Designing a minibinder against an adenine-specific methyltransferase

The target is an adenine-specific methyltransferase, or possibly one domain of it. The site is a largely hydrophobic surface formed by a β-strand and its neighbouring helices and loops. Nothing here was measured: all structures and binding outcomes are computed predictions.

Target sequence: MKQALIKGTKSDEWYTPIETVKTMLDVFPPKAGDKILLPFDTDKSNFAKVITREYDPLAIYGINDFLTKNYEFDYLITNPPYSNKDEIIARCIETGRPCVLVLPIDTLGGYKGINYLVRRI

Starting binder, 80 residues: MESRAERVARAIRRTAARLLAAARERDRRRGRRERARVTAYLVHFQRADDGSLWIHLWLWREDGVRDPVRLVLPVDDDDD

A model of the two together, with the target as the first chain:
């Protein structure tokens, strides 16, 4: 792995390293024929490059208003913008479709607020 | 007013923070592989056939993915 997870650069959201993308897809692969949404990427991103080559599926790109517009897709994968993380996660949950996100740990608040999730498992 | 999905999103981050703290404690006790620090976490959502939302969390270290955690949360939070 070419150090994608340890770069710490604030601009990695533009260019997620190829090996990071491949790892995400290996852990939670899309199904054959899935229409794959890349809500915060362009056709030049490493997500776009890997997906169009390896998964033969239709990829939908866009710096679109994913938070406010509905898109038809089967699978979403992203390294989302830092600043709307909770809204993006919430939006993914609302779609009801498989979504895979990678998120930096430097945005985690203190870990002392875990009891709500424990009660709901 | 915070939505149900936003409450779940916050709970996911809090769970990731707890897992991070536990992983750091294990790393400290081992005293080795300090270079394999956790730098990110992976979240995967999948709706099961019964309507429940499956959430998988993985702590992601500099050298790879480790320590998956599976959570099963209903789409409708009972605290609503």
């Amino acid at each position: 792995m070419k150090q994608a997870l340890i770069k710490g650069t604030k601009s990695d959201e533009w260019y997620t390293p190829i090996e990071t993308v491949k790892t995400m897809l290996d852990v939670f692969p899309p199904k054959a024929g899935d229409k794959i949404l890349l809500p915060f990427d362009t056709d030049k991103s490493n997500f776009a490059k890997v997906i169009t080559r390896e998964y033969d599926p239709l990829a939908i790109y866009g710096i679109n208003d994913f938070l406010t517009k509905n898109y038809e897709f089967d699978y979403l994968i992203t390294n989302p913008p830092y600043s709307n993380k909770d809204e993006i996660i919430a939006r993914c949950i609302e779609t009801g479709r498989p979504c895979v996100l990678v998120l930096p740990i430097d945005t985690l608040g203190g870990y002392k607020g875990i009891n709500y999730l424990v009660r709901r498992i | 007013m915070e939505s149900r999905a936003e409450r779940v999103a916050r709970a996911i981050r809090r769970t990731a923070a707890r897992l991070l703290a536990a992983a750091r404690e294990r790393d400290r006790r081992r005293g080795r592989r300090e270079r394999a620090r956790v730098t990110a976490y992976l979240v995967h959502f999948q709706r099961a056939d019964d309507g429940s939302l499956w959430i998988h969390l993985w702590l992601w270290r500099e050298d790879g993915v480790r320590d998956p955690v599976r959570l099963v949360l209903p789409v409708d939070d009972d605290d609503d």

The binder's first strand pairs with the target's strand through backbone hydrogen bonds, while its first helix lies across the target's Ile89, Ile93 and Leu108. All mutations are in the binder. Each mutant is made from, and compared with, the incumbent, meaning the best design so far.

1. The helix residues Glu6 and Ile12 only graze the target's Ala90 and Ile89, respectively. Is p.Glu6Lys with p.Ile12Tyr expected to be affinity-enhancing or affinity-reducing? It is expected to be reducing, so the starting design stays. Both new side chains make firmer contact with those partners, but the binder's Arg13 loses the target's Leu108, and its Phe45 loses Cys92. Added bulk may disturb the fit nearby.

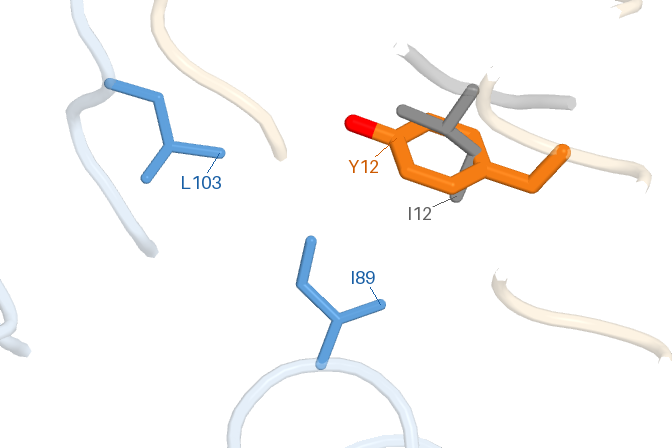
The p.Ile12Tyr mutation near the target's Ile89 and Leu103, with the old side chain gray, the new one orange and target residues blue. Throughout, dashed lines are the polar contacts of just the one model drawn; only those that persist from model to model count as bonds in the text.

2. Phe45, on the first strand, sits among the target's Ile89, Cys92, Ile93, Cys99 and Leu101, while Ile55, on the second, has no lasting target contact. Should p.Phe45Trp with p.Ile55Val go into the affinity-maturation round? Yes; the pair is predicted to boost binding and becomes the incumbent. Trp45 gives up Ile89 but keeps the other partners and the backbone bond to Cys99, and the binder's Val43 gains contact with Leu101. The larger ring may suit this hydrophobic patch, although Val55, still without a partner, could help indirectly.

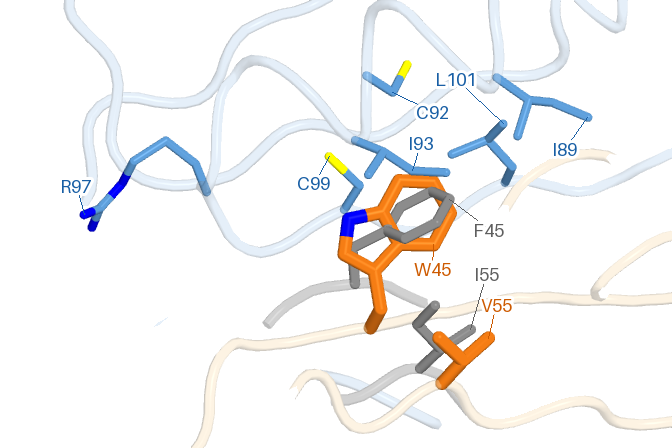
The p.Phe45Trp and p.Ile55Val mutations, with the target's Ile89, Cys92, Ile93, Cys99 and Leu101.

3. In the helix, Arg10 brushes the target's Tyr111 and Ile114, and Ala16 rests against its Leu108. If the budget covers only mutants that improve binding, does p.Arg10Ile with p.Ala16Trp qualify? It doesn't; predicted binding goes down sharply. The binder can no longer be placed reliably, so its new contacts are unknown. Tryptophan may be too large for a space that suited alanine.

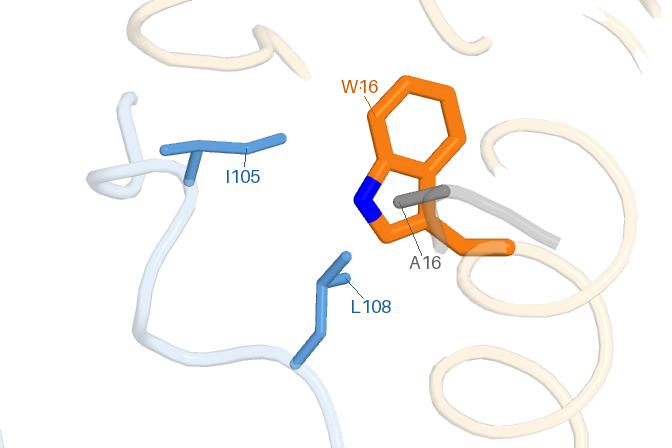
The p.Ala16Trp mutation beside the target's Ile105 and Leu108.

4. Tyr41, on the first strand, bonds to the backbone of the target's Leu103 and lies against Leu103 and Leu108. In the binder's loops, Glu62 contacts the target's Met1 and Asp78 has no regular partner. Does a mutant with p.Tyr41Arg, p.Glu62Phe and p.Asp78Asn bind more tightly or more loosely than the incumbent? Far more loosely, the prediction says, and no dependable binding arrangement emerges. Putting a charge among leucines is a plausible cause, though the other mutations may contribute.

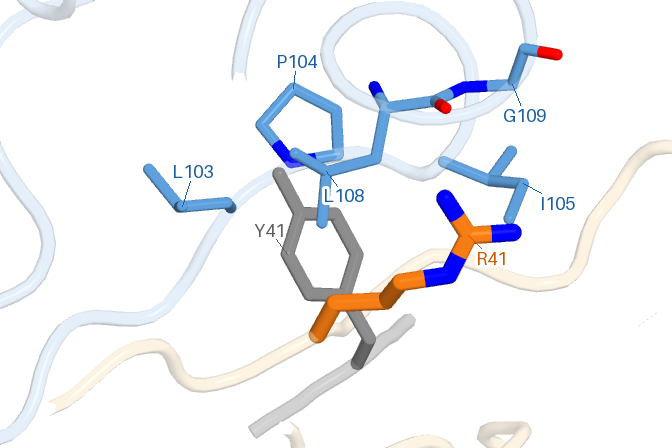
The p.Tyr41Arg mutation with the target's Leu103, Pro104, Ile105 and Leu108.

5. Ser3, just before the helix, grazes the target's Glu94. Ala17, within the helix, touches the target's Leu108, and Leu53, on the second strand, skims its Ile93. What happens to affinity when p.Ser3Asp, p.Ala17His and p.Leu53Phe are introduced? Predicted affinity falls steeply, and the binder's position becomes uncertain. Aspartate could repel Glu94, or either new ring could crowd the interface; this mutant cannot distinguish these explanations.

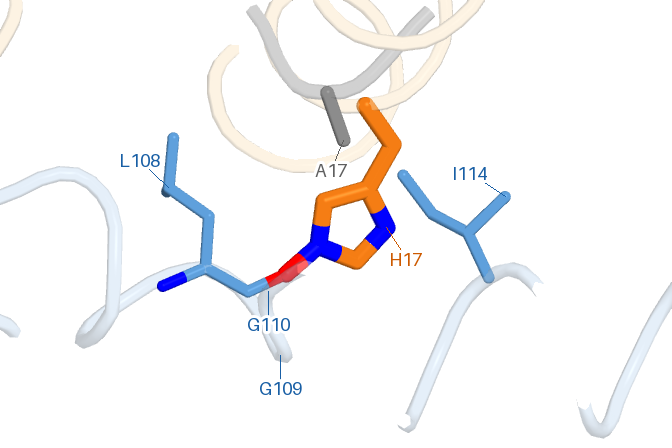
The p.Ala17His mutation near the target's Leu108, Gly109, Gly110 and Ile114.

6. Ala40, on the first strand, lightly touches the target's Ala4, Leu5 and the stretch from Val102 to Ile105. Ala17 meets the target's Leu108, and Glu62 its Met1. Is combining p.Ala17Val, p.Ala40Arg and p.Glu62Ile expected to enhance or reduce affinity? It is expected to reduce it greatly, leaving no trustworthy model of the complex. A long, charged arginine may fit poorly in these nonpolar surroundings, though the loss of Glu62, shared with mutant 4, could also matter.

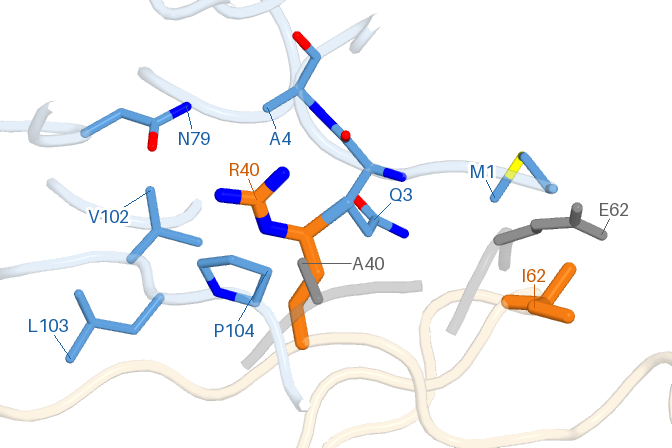
The p.Ala40Arg and p.Glu62Ile mutations, with target residues including Met1, Ala4, Val102, Leu103 and Pro104.

7. Trp45 lies against the target's Cys92, Ile93, Cys99 and Leu101. Arg70, on the third strand, shares a backbone hydrogen bond with the target's Arg119 and touches its Ile121. Should p.Trp45Asp with p.Arg70Tyr go forward for maturation? No; the pair is predicted to undermine binding severely, and where the binder would sit is unclear. Aspartate probably pays heavily for shedding water in a hydrophobic patch, but the effect of Tyr70 cannot be separated out.

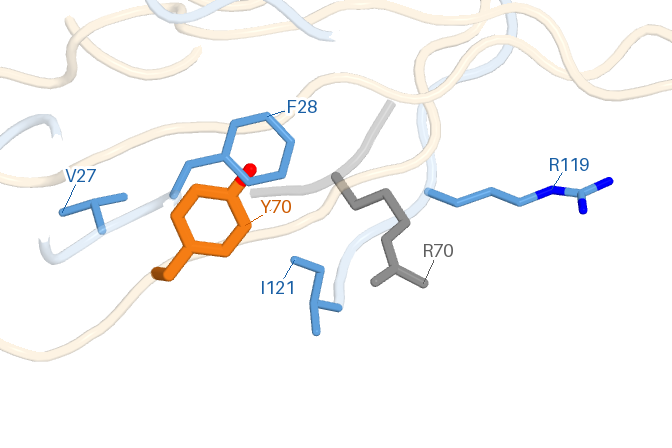
The p.Arg70Tyr mutation, overlaid on the earlier design's pose, with the target's Val27, Phe28, Arg119 and Ile121.

8. Ser3 has only a faint contact with the target's Glu94, while Arg70 engages its Arg119 and Ile121. With funds only for improved binders, does p.Ser3Gln with p.Arg70Val make the cut? It doesn't; computed binding drops a long way. Gln3 finds no stable partner, and Val70 keeps Ile121 but loses the backbone bond to Arg119. Both replacements of Arg70 occur in much poorer mutants, which suggests, without proving, that it helps hold this edge of the interface.

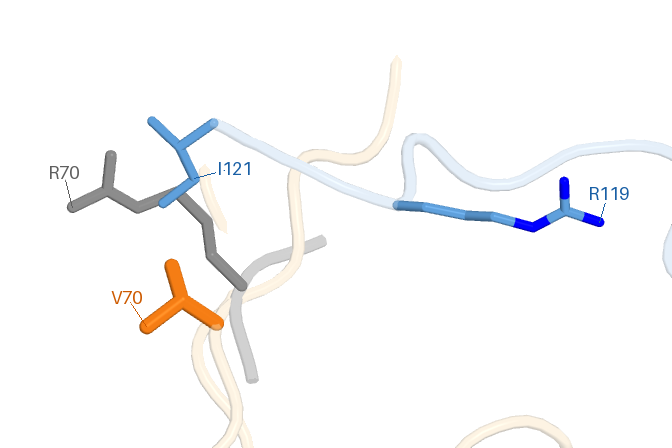
The p.Arg70Val mutation beside the target's Arg119 and Ile121.

9. Ala17 touches the target's Leu108, the second-strand His56 grazes its Ile121, and the loop residue Leu73 rests on its Tyr116. Is binding tighter or looser with p.Ala17Val, p.His56Lys and p.Leu73Val? It is predicted to be looser. Val17 adds the target's Tyr111 and Lys56 reaches its Phe28, but Val73 leaves Tyr116, and the binder's Val43 loses Leu101. These losses may outweigh the gains. Since the binder still docks, Val17 alone probably does not explain mutant 6.

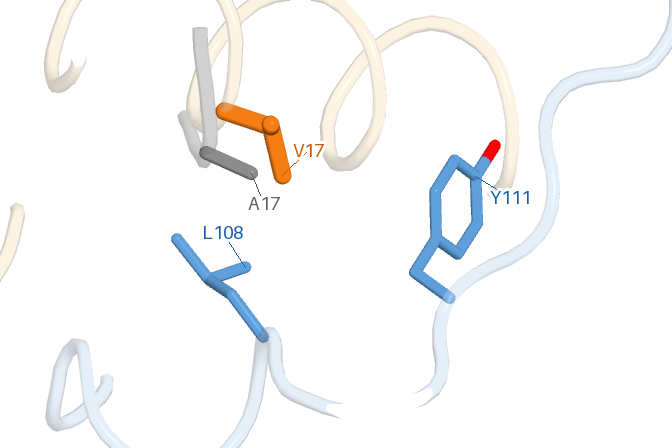
The p.Ala17Val mutation with the target's Leu108 and Tyr111.

10. Val38, in the loop before the first strand, skims the target's Ile105. Leu42, on that strand, contacts the target's Met24, Val27, Val100 and Val102. How does affinity respond to p.Val38Ile with p.Leu42Ile? Modelled affinity falls. Ile38 meets Ile105 more fully, but Ile42 retains only Met24 and Val102. Isoleucine branches closer to the backbone than leucine and may fill this space less well.

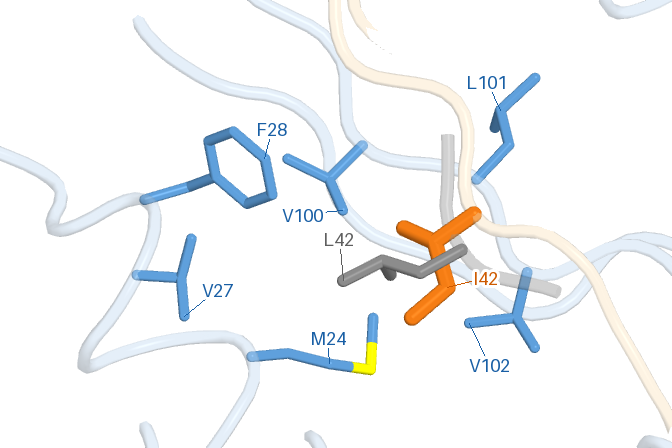
The p.Leu42Ile mutation among the target's Met24, Val27, Phe28, Val100, Leu101 and Val102.

11. Thr39, on the first strand, bonds to the backbone of the target's Ile105, and Pro68 just reaches its Ile121. Should p.Thr39Gln with p.Pro68His be expected to enhance or reduce affinity? The expectation is a large reduction. Gln39 keeps the backbone bond, but His68 has no persistent contact and the binder shifts. Its Arg13 loses a hydrogen bond to the target's Thr107, and its Ala16 leaves Leu108. Strand-favoring threonine and rigid proline may have supported the binder's shape.

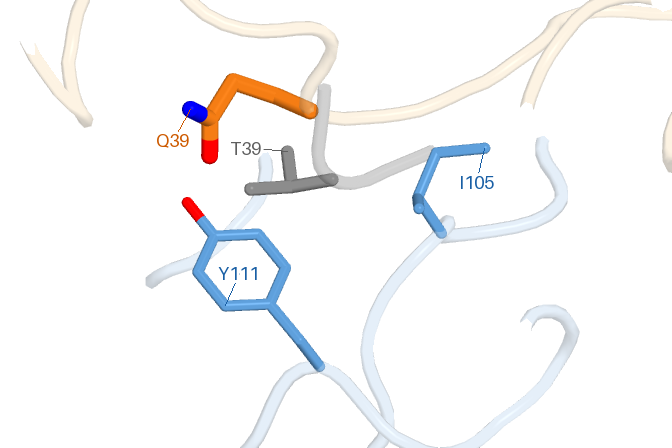
The p.Thr39Gln mutation near the target's Ile105 and Tyr111, with the old binder overlaid on the new pose.

12. Ala40 makes only glancing contacts, including with the target's Val102 to Ile105, while Trp45 covers its Cys92, Ile93, Cys99 and Leu101. Does p.Ala40His with p.Trp45Leu belong in the maturation round? Yes; the pair seems to boost predicted binding and becomes the incumbent. The binder shifts, with His40 settling against the target's Val102, Leu103 and Pro104. Leu45 keeps its partners except Leu101, and the binder's Leu53 regains Ile93. A compact ring may fit position 40 better than alanine or arginine, though the credit belongs to the pair.

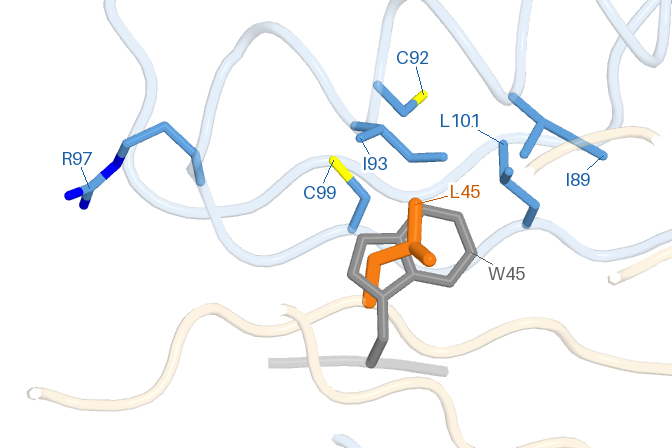
The p.Trp45Leu mutation with the target's Ile89, Cys92, Ile93, Cys99 and Leu101.

13. The helix residue Leu20 touches the target's Ile105, and Leu45 touches its Cys92, Ile93 and Cys99. On a budget reserved for stronger binders, does p.Leu20Gln with p.Leu45Met qualify? It doesn't; predicted binding declines markedly. Gln20 still meets Ile105, and Met45 trades side-chain contact with Cys99 for Leu101. The binder moves, and its His40 loses the target's Val102. Polar glutamine may be a poor partner for isoleucine, and flexible methionine a less secure anchor.

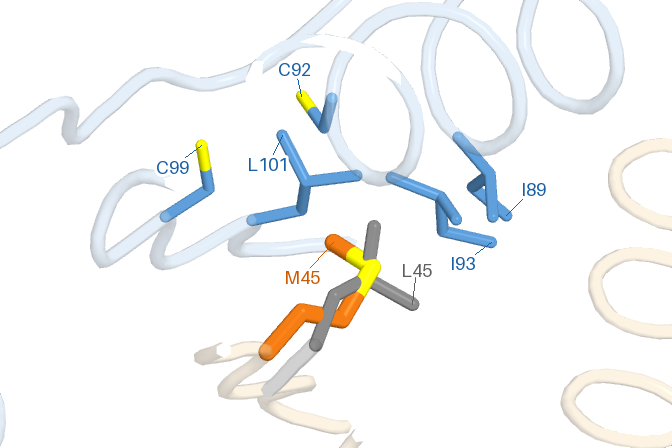
The p.Leu45Met mutation with the target's Ile89, Cys92, Ile93, Cys99 and Leu101.

14. Arg47, on the first strand, bonds to the backbone of the target's Ile93 and touches Gly96. On the second strand, Trp58 contacts the target's Val27 and Phe28, and Trp60 its Thr23 and Met24. Do p.Arg47Pro, p.Trp58Tyr and p.Trp60Leu together tighten or loosen binding? They are predicted to tighten it, giving a new incumbent. Pro47 forgoes the hydrogen bond but lies along the target's Gly96, Arg97 and Pro98, and the binder's Gln46 also reaches Pro98. Tyr58 keeps only Val27, and Leu60 makes merely light contacts. A closer fit to the target's loop may compensate for the smaller side chains.

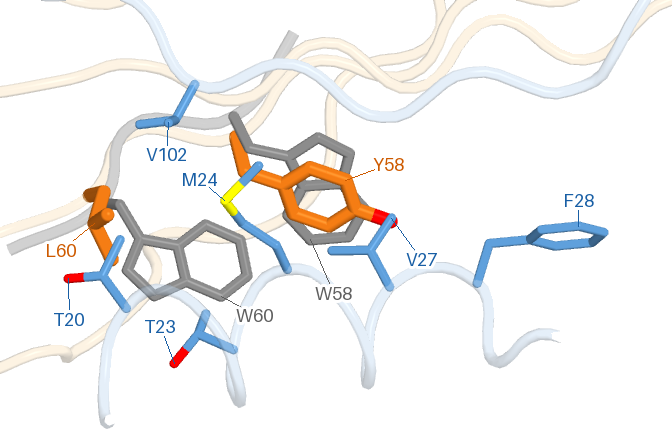
The p.Trp60Leu and p.Trp58Tyr mutations near the target's Thr20, Thr23, Met24, Val27, Phe28 and Val102.

15. Ala16 touches the target's Leu108, Leu42 contacts its Met24 and Val102, and Leu60 brushes its Thr20, Thr23 and Val102. What becomes of affinity with p.Ala16Leu, p.Leu42Lys and p.Leu60Phe? Computed affinity falls. Leu16 keeps Leu108, Lys42 adds Val100 and a hydrogen bond to Met24's backbone, and Phe60 meets Thr23 and Met24, while the binder's Tyr58 loses Val27. The contacts alone do not explain the decline, but burying lysine's charge may be costly.

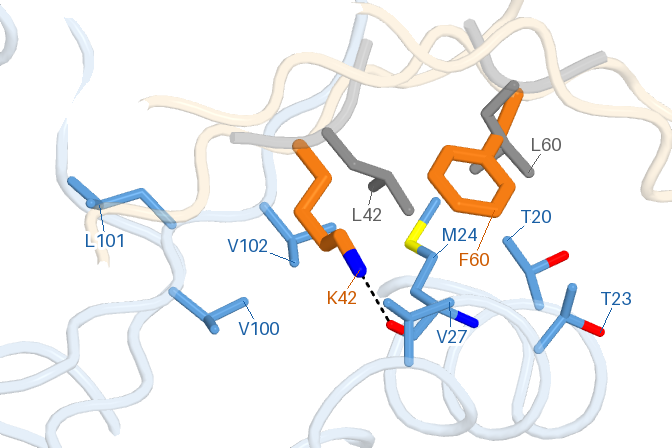
The p.Leu42Lys and p.Leu60Phe mutations, with target residues including Thr23, Met24, Val27, Val100 and Val102.

16. His44, on the first strand, lies against the target's Val27, Phe28 and Val100, and the loop residue Gly64 grazes its Thr23. Is p.His44Ala with p.Gly64His expected to be affinity-enhancing or affinity-reducing? It is expected to be neither, so the incumbent stays. Ala44 retains only faint contacts, while His64 reaches the target's Pro17 and Glu19 and hydrogen-bonds to Thr20. The gain may offset the loss, or neither may matter much.

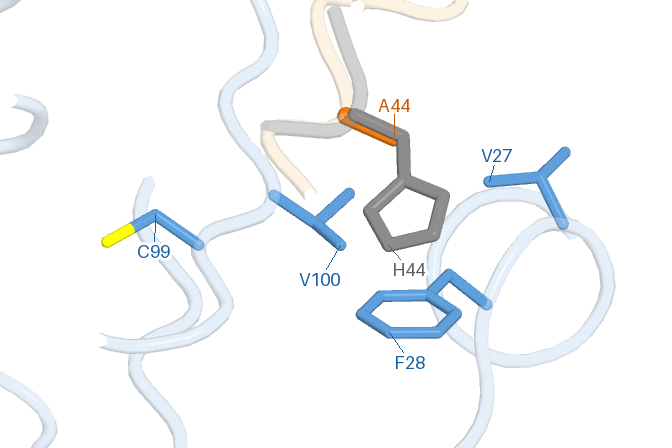
The p.His44Ala mutation near the target's Val27, Phe28, Cys99 and Val100.

The best design overall is mutant 14, which is predicted to bind far better than the starting binder, with a confidently modelled interface. Relative to the start, it carries p.Ala40His, p.Phe45Leu, p.Arg47Pro, p.Ile55Val, p.Trp58Tyr and p.Trp60Leu.

Final binder: MESRAERVARAIRRTAARLLAAARERDRRRGRRERARVTHYLVHLQPADDGSLWVHLYLLREDGVRDPVRLVLPVDDDDD

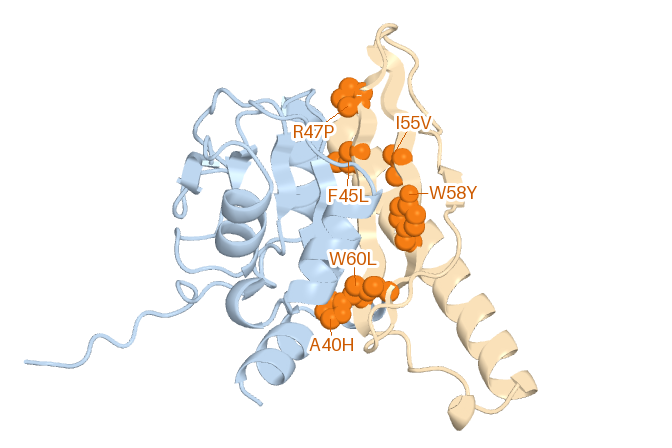
The whole final complex, with the target pale blue, the binder pale orange and side chains that differ from the start as orange spheres.

For this target, the predictions favor a binder strand whose positions 39, 41, 43 and 45 pair with the backbone of the target's Ile105, Leu103, Leu101 and Cys99. Along that strand they favor a compact ring at 40, tyrosine at 41, leucine at 42, a hydrophobic side chain such as leucine at 45, and proline at 47 against the target's loop. Large tryptophans at 58 and 60 appear dispensable.

In the binder's helix, the favored design keeps small residues at 5 and 9 beside the target's Ala90, alanines at 16 and 17 against its Leu108, leucine at 20 against its Ile105, and Arg13 in a salt bridge with its Asp86. The predictions argue against charges at 40, 41, 42 or 45, extra bulk on the helix face, and replacing Thr39, Pro68 or Arg70. Because every mutant combines mutations, these preferences for single positions remain inferences.